Researcher: A proline in a helix marks the site where this antibody Fv meets its target, the archaeal molybdopterin synthase subunit MoaD.

The target sequence is MEVTVYGPLRAATGGKHVTVDPDDETVRSVLDALVAAFPRAASHLVDDAGDLRPSVRVTVDGERADPDAAVPADAVVAVFPAMRGG

The starting design is VH: EVQLVESGGGLVKPGGSLRLSCAASGFTFSDYYMHWVRQTPEKRLEWVATISPGGGSTYFPDSVKGRFTISRDNAKNSLYLQMNSLRAEDTAVYYCARGSWLDSPPSGRNMFVWGQGTTVTVSS VL: DIVMTQTPLSLSVTPGQPASISCKSSQRLREENKADYLNWYLQKPGQSPQLLIYYAEVRASGVPDRFSGSGSGTDFTLKISRVEAEDVGVYYCMQIFQEPLTFGGGTKVEIK

This is the structural model for those sequences.
Amino acid sequence: MEVTVYGPLRAATGGKHVTVDPDDETVRSVLDALVAAFPRAASHLVDDAGDLRPSVRVTVDGERADPDAAVPADAVVAVFPAMRGG
Amino acid sequence: EVQLVESGGGLVKPGGSLRLSCAASGFTFSDYYMHWVRQTPEKRLEWVATISPGGGSTYFPDSVKGRFTISRDNAKNSLYLQMNSLRAEDTAVYYCARGSWLDSPPSGRNMFVWGQGTTVTVSS
Amino acid sequence: DIVMTQTPLSLSVTPGQPASISCKSSQRLREENKADYLNWYLQKPGQSPQLLIYYAEVRASGVPDRFSGSGSGTDFTLKISRVEAEDVGVYYCMQIFQEPLTFGGGTKVEIK
Repeated sequence: MEVTVYGPLRAATGGKHVTVDPDDETVRSVLDALVAAFPRAASHLVDDAGDLRPSVRVTVDGERADPDAAVPADAVVAVFPAMRGG
Repeated sequence: EVQLVESGGGLVKPGGSLRLSCAASGFTFSDYYMHWVRQTPEKRLEWVATISPGGGSTYFPDSVKGRFTISRDNAKNSLYLQMNSLRAEDTAVYYCARGSWLDSPPSGRNMFVWGQGTTVTVSS
Repeated sequence: DIVMTQTPLSLSVTPGQPASISCKSSQRLREENKADYLNWYLQKPGQSPQLLIYYAEVRASGVPDRFSGSGSGTDFTLKISRVEAEDVGVYYCMQIFQEPLTFGGGTKVEIK
């Protein structure tokens, strides 16, 4: 699955476009797979309690998606740590 | 505020039983892996049990397998540890701990939030 | 079982000086092209453990940047660039790579 990352996430992944292999077809699973491949991405996604930061936004095929939203195998996923800053 | 509060510790004789509880608040309890970790009088930390978010999978080290049962009641935001056939070496402070929002098995084992602990003493 | 070995057992450090703690695992804590599944915890006197570092190198939010984690595979290090009084306590490494989850034996850090 291809994921496009924005802002400071690009430094963590080493590039704007990355490939990840999520265990399930959900936004949460895609973010989990992103961190498993690129551990430095974790600090931009979760806070000191390990909870998803409110500033993180995800789109699936261009539309904002909640963590439990389905992500089809052929979807285009984008991850934004700070929508207004970046 | 994410909080975990353990209770149910006490003094028990070898061969006895005890049930620990952990009350969770400030988060969606059913979304998280939950754990029990104990600290011996020698200050060693030992993993005791893990339970999946839905409660369908449980995991234990050999030292407690068959004697301890972990369970959760997601409607009551509560985690439990049933300890049977207790031995002197089970004497410890027992902590409950919560994983991260990222919940695959490796990520769920990152224990970000710990309770204050409850003391179990197993002595004749 | 993965055995986690910490050295030293204790450190006595002058305030403002660096400290370094080693953690070695009996086997590798990562799959190819993935994170090193090692955490560092601090237990201050009278408190529960608190997460400092996860994935060997990622500081938990709110942890001062004088703490850093490094290493890969089987050899890991926690460094404190300038030890402060509030850093006193016992430091534990923990592997989360496979069950049973296991901790190092701890390193006590004291001032002076």

How do they fit together?

Modeller: The structures and outcomes here all come from a structural model, so they are plausible predictions that no measurement confirms. Numbering is sequential along each chain, and binder residues carry VH or VL.

That proline, target P39, lies against VL A35, VL Y55 and VL V58, while VL E57 forms a salt bridge with target R40. In CDR-H3, VH W101 and VH L102 sit between the target helix bearing R28, L31, D32 and V35 and an acidic target loop running from V46 to R53.

Researcher: What happens with VH W101M and VL S61N?

Modeller: Computed binding goes down sharply. VH W101 originally rests against target R28, L31, D51, L52 and P67, and VL S61 in CDR-L2 meets target D47 and D48. A flexible methionine may substitute poorly for the broad ring, but the candidate has no reliable placement, so its contacts are unknown.

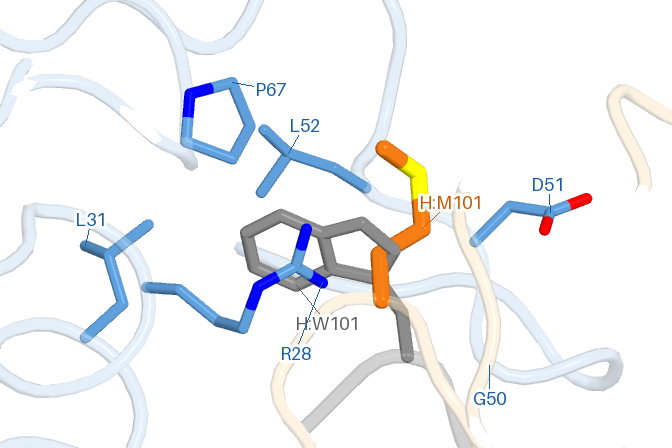
VH W101M is shown with the old side chain gray, the new one orange, and target R28, L31, G50, D51, L52 and P67 blue. Throughout, dashed lines are the polar contacts of just the one model drawn; the text follows the consensus of the predictions, so the two can differ.

Researcher: And VH D31P/R98A with VL Y55R?

Modeller: Predicted binding is far weaker. The replacements remove salt bridges from VH D31 to target R28 and from VH R98 to target D51, along with the ring covering target V35 and P39. Any of these losses could matter, and the model settles on no clear arrangement.

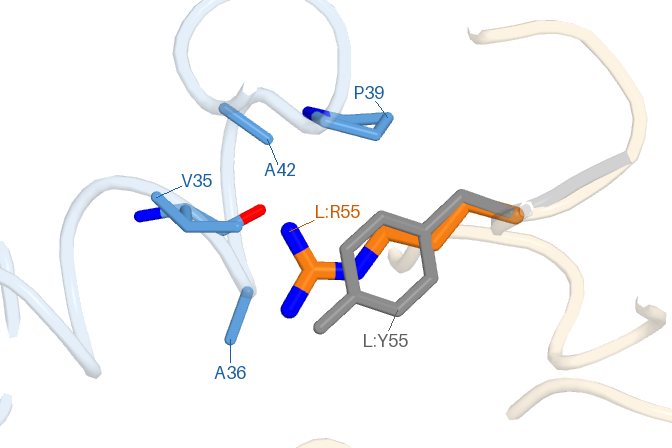
VL Y55R is laid onto the earlier pose beside target V35, A36, P39 and A42.

Researcher: What about VH D103S with VL D36N?

Modeller: Computed binding goes up, making this the running best. VH D103 puts a negative charge beside target D32, whereas serine hydrogen-bonds to that residue through its backbone, so relief of repulsion is a plausible reason. VL position 36 has no lasting contact either way. Elsewhere, VL A35 gains contact with target A36, and VH D31 loses its salt bridge.

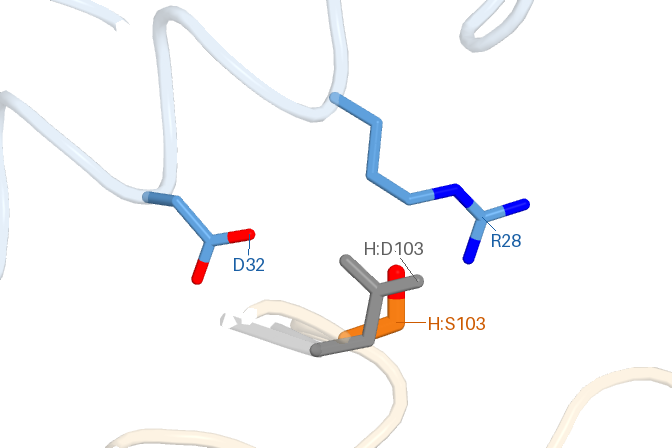
VH D103S appears with target R28 and D32.

Researcher: How does VH G54S/P106L fare on that background?

Modeller: It is superior by the score, and both replacements carry forward. These positions, in CDR-H2 and CDR-H3 respectively, make no consistent target contact before or after, so the contacts leave the gain unexplained.

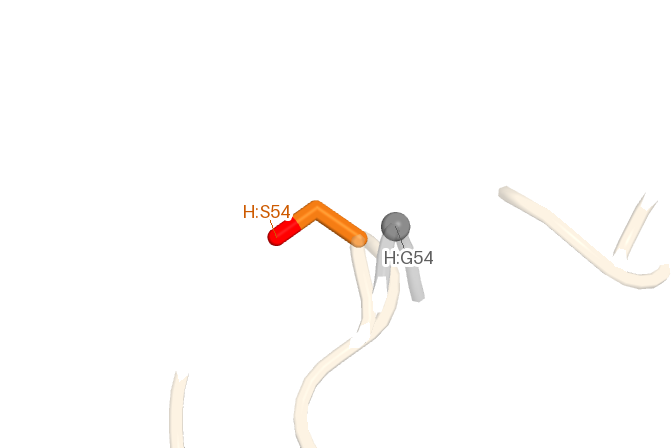
VH G54S is shown with no target residue near enough to draw.

Researcher: What comes of VH W101R/L102G with VL E57S?

Modeller: It is less likely to bind, by the model. The hydrophobic packing around target L31 disappears and the binder shifts, with the new arginine forming a salt bridge to target D68. VL S57 only grazes target P39, giving up the pairing with target R40. The new polar contacts apparently fail to compensate.

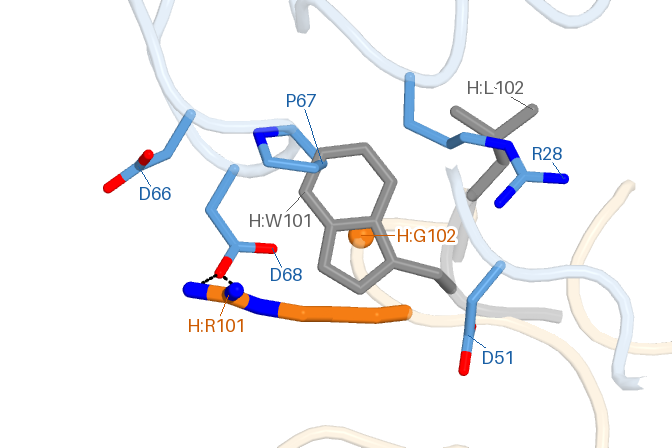
VH W101R/L102G appears near target R28, D51 and D68, with the old binder laid onto the new pose.

Researcher: And VH W101S with VL Y55M?

Modeller: Predicted binding is weaker. Serine keeps the backbone hydrogen bonds to target R28 and G50 but lacks the ring's packing against target L31 and P67. Methionine still covers target V35 and P39, although VH L102 loses the former. Reduced hydrophobic burial is a likely cost.

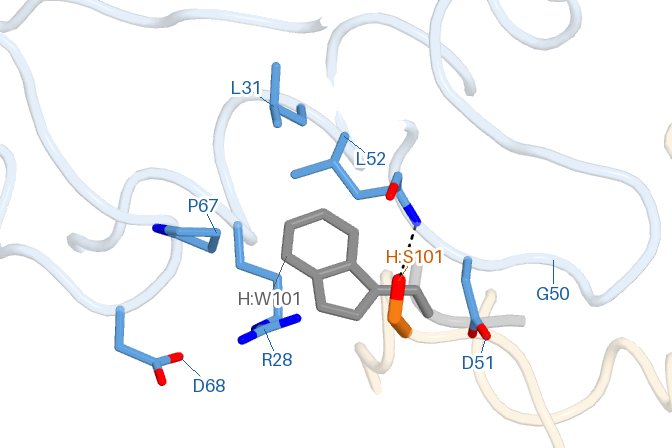
VH W101S is drawn among target R28, L31, G50, D51, L52 and P67.

Researcher: What does VH S104G with VL Y55R do?

Modeller: Computed binding drops steeply, and no dependable pose emerges. In the running best, the VH S104 backbone bonds to target D32 and VL Y55 lies over target V35 and P39. Glycine may loosen CDR-H3, and a charged arginine may suit that nonpolar patch poorly.

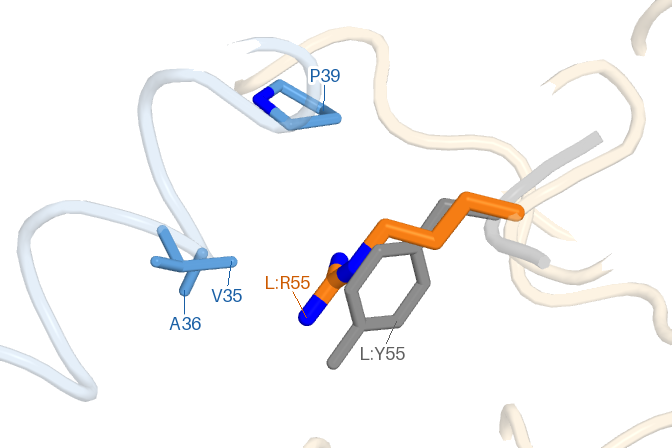
VL Y55R is shown beside target V35, A36 and P39.

Researcher: How about VH D31S with VL A60V/Q98R?

Modeller: Predicted binding is much stronger, and this becomes the running best. In CDR-L2, valine reaches target D48, which alanine does not. In CDR-H1, VH D31, by now paired with target R28 again, gives way to a serine that only brushes it. VL position 98 in CDR-L3 has no steady contact with either side chain. The added packing may help, as may a more positive binder facing an acidic site, but the effects are not separated.

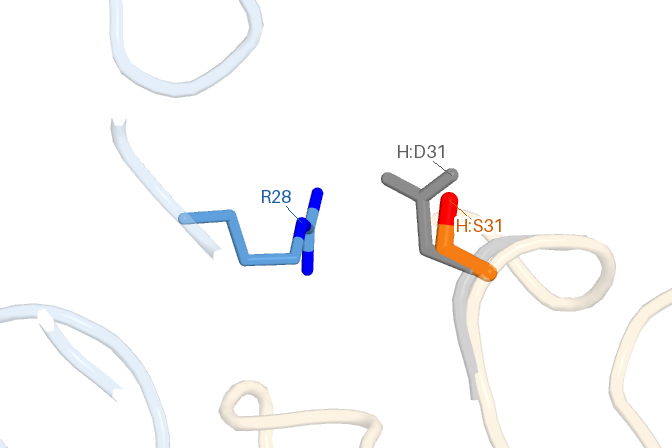
VH D31S appears next to target R28.

Researcher: Then VH S103P with VL V60A?

Modeller: That candidate is inferior by the score. Proline adds packing against target R28 and D32, where serine now makes little contact, but alanine gives up target D48. This suggests the valine's contact is useful, though proline could carry its own cost.

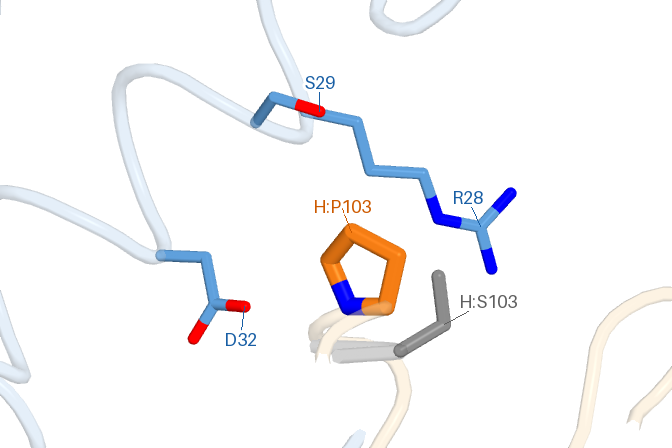
VH S103P is drawn with target R28, S29 and D32.

Researcher: What about VH S100A with VL E57K/V60I?

Modeller: It is far less likely to bind, by the model. Alanine loses serine's hydrogen bond to the target G50 backbone. Lysine rests on target P39 and cannot pair with the similarly charged target R40. Isoleucine retains contact with target D48, while VH L102 slips off target L31 and V35. The damage may therefore involve both chains.

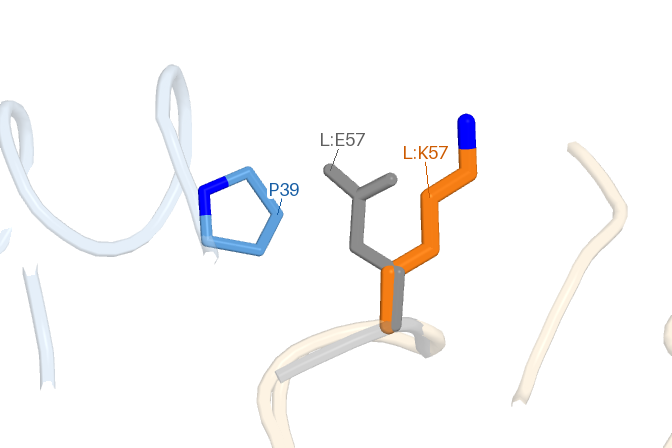
VL E57K appears by target P39, with the old binder laid onto the new pose.

Researcher: And VH S100T/F112E?

Modeller: Computed binding falls a long way, with no trustworthy placement. In the running best, these CDR-H3 residues hold the target loop, serine bonding to its G50 and phenylalanine lying on its A49 and G50. Glutamate would bring negative charge near target D47 and D48, which is probably unfavorable.

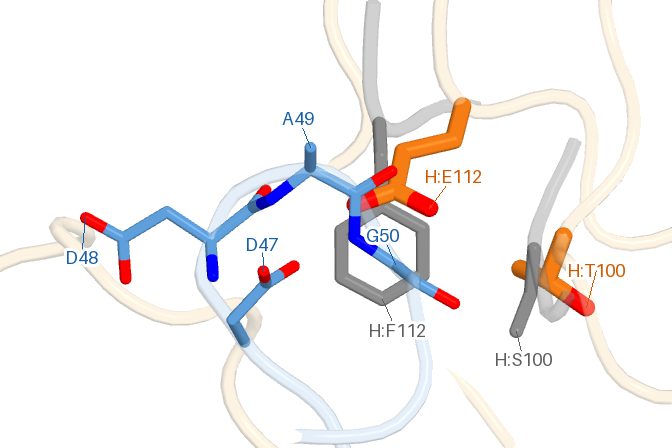
VH S100T/F112E is shown along target D47, D48, A49 and G50.

Researcher: How does VH L102Y with VL Y55V compare?

Modeller: It is greatly inferior by the score. The new tyrosine keeps leucine's neighbors, target L31, D32, V35 and V46. Valine touches target P39 but falls short of target V35, and VL E57 loses its packing against target R40. Crowding in VH or thinner coverage by VL could be responsible.

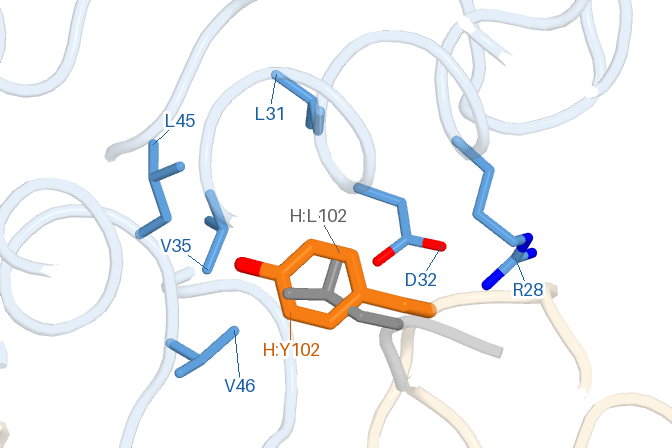
VH L102Y sits among target L31, D32, V35 and V46.

Researcher: What follows from VL A35I/E57Q?

Modeller: Predicted binding is much weaker. In CDR-L1, isoleucine leans on target A36 and P39 but lacks alanine's backbone hydrogen bond to the former. Glutamine reduces the salt bridge with target R40 to a hydrogen bond. Staying in touch seems insufficient when those specific interactions go.

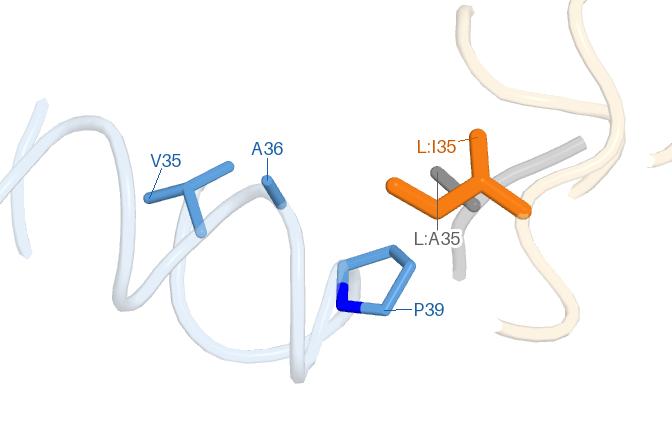
VL A35I is drawn beside target V35, A36 and P39.

Researcher: And VH G99I/F112M with VL Y54H?

Modeller: Computed binding goes down heavily. Methionine still lies along the target loop, but isoleucine loses glycine's faint contact with target A49, and the framework histidine only skims target A42, where tyrosine packs. A hydrogen bond from VH S104 to target D32 and the VL E57 salt bridge also vanish, suggesting that the disturbance spreads.

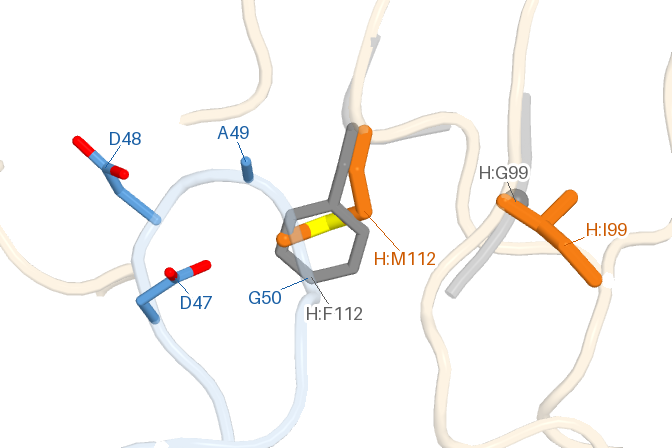
VH G99I/F112M appears with target D47, D48, A49 and G50.

Researcher: What does VH S31D/S103P give?

Modeller: Predicted binding is essentially unchanged, so the running best stays. Aspartate, like serine, hardly reaches target R28. Proline again settles against target R28 and D32, while VH L102 loses target V46. Proline's apparent tolerance here points toward VL V60A as the cost in the earlier pairing.

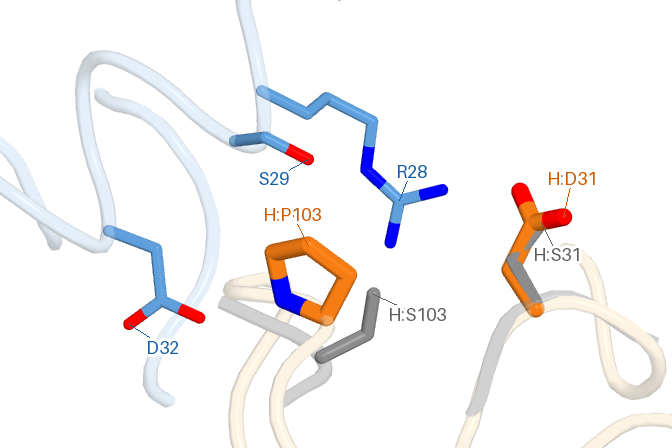
VH S31D/S103P is shown near target R28, S29 and D32.

Researcher: How about VH W101F/L102G?

Modeller: It is about as likely to bind, by the model, and is not carried forward. Glycine gives up nearly all of leucine's packing, but phenylalanine picks up target D32 and V46 while keeping tryptophan's backbone bonds and most of its neighbors. VH S103 also gains a hydrogen bond to target S29. An aromatic ring can apparently cover part of the vacated space.

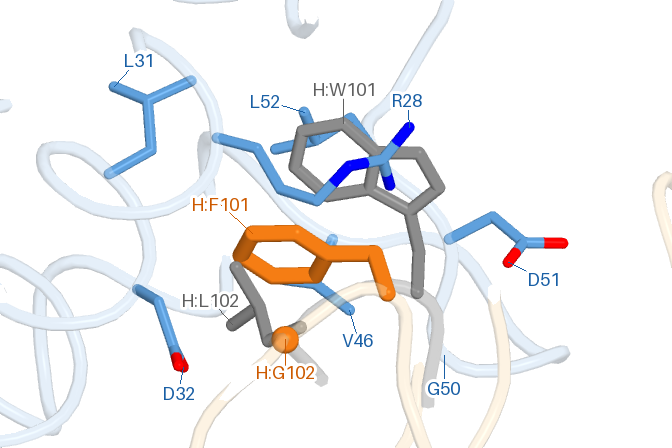
VH W101F/L102G is drawn among target R28, L31, D32, V46, D51 and L52.

Researcher: What happens with VH S31Y/F112H and VL E57N?

Modeller: The candidate is far inferior by the score. Tyrosine gains packing on target R28 and a hydrogen bond to target D68, and histidine adds bonds to the backbone of target D48 and G50. However, asparagine loses target R40, and VL Y55 loses target V35. Those losses, or the cost of burying a polar histidine, may outweigh the new bonds.

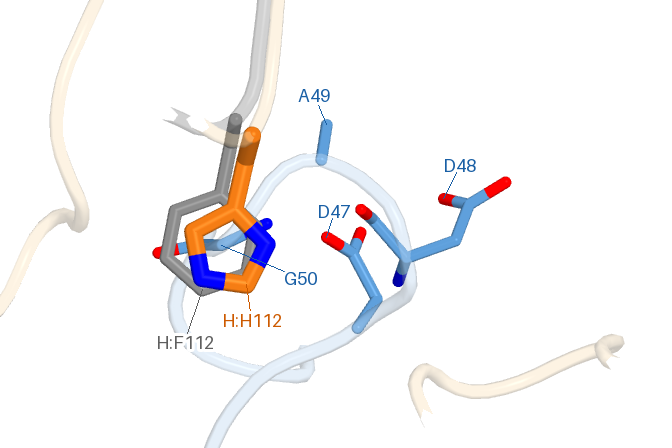
VH F112H appears beside target D47, D48, A49 and G50.

Researcher: And VH S54G with VL E57S/R98Q?

Modeller: Computed binding goes down. Serine abandons glutamate's packing and salt bridge with target R40. That is the visible loss, but the other replacements, which have no stable contacts, undo parts of earlier successful candidates and may contribute.

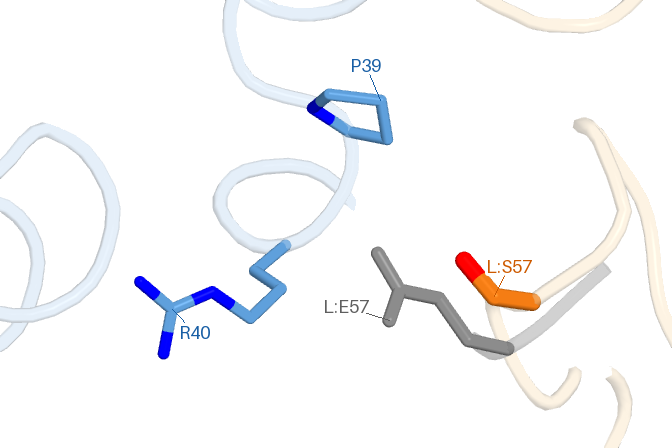
VL E57S is shown with target P39 and R40.

Researcher: Which design is best overall?

Modeller: The one carrying VH D31S/G54S/D103S/P106L and VL D36N/A60V/Q98R. Its predicted binding is far stronger than the starting design's, and its interface is modelled with confidence.

Its sequence is VH: EVQLVESGGGLVKPGGSLRLSCAASGFTFSSYYMHWVRQTPEKRLEWVATISPSGGSTYFPDSVKGRFTISRDNAKNSLYLQMNSLRAEDTAVYYCARGSWLSSPLSGRNMFVWGQGTTVTVSS VL: DIVMTQTPLSLSVTPGQPASISCKSSQRLREENKANYLNWYLQKPGQSPQLLIYYAEVRVSGVPDRFSGSGSGTDFTLKISRVEAEDVGVYYCMQIFREPLTFGGGTKVEIK

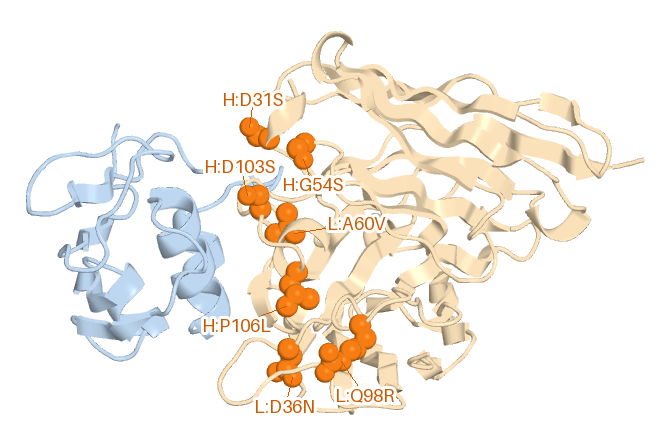
The whole final complex shows the target pale blue, the binder pale orange, and side chains that differ from the start as orange spheres.

Researcher: What does this target want from a binder?

Modeller: The predictions favor an aromatic ring at VH 101, between the target's helix and loop, with leucine at VH 102, although phenylalanine paired with glycine does about as well. Around that core they favor small, uncharged hydrogen-bonding residues: VH S104 and VH S107 for target D32, and VH S100 for target G50. VH Y32 and VH R98 hold target D51, and the nonpolar ring of VH F112 covers target A49 and G50.

On the other chain, they favor tyrosine at VL 55 over target V35 and P39, a compact alanine at VL 35, valine at VL 60 against target D48, and glutamate at VL 57 opposite target R40. Every candidate replacing VL Y55, VL E57 or VH F112 fares worse, though always alongside other replacements, so individual roles remain inferences. The predictions argue against acidic side chains beside target D32 or D48, non-aromatic residues at VH 101, and trading the salt bridge with target R40 for extra contacts elsewhere.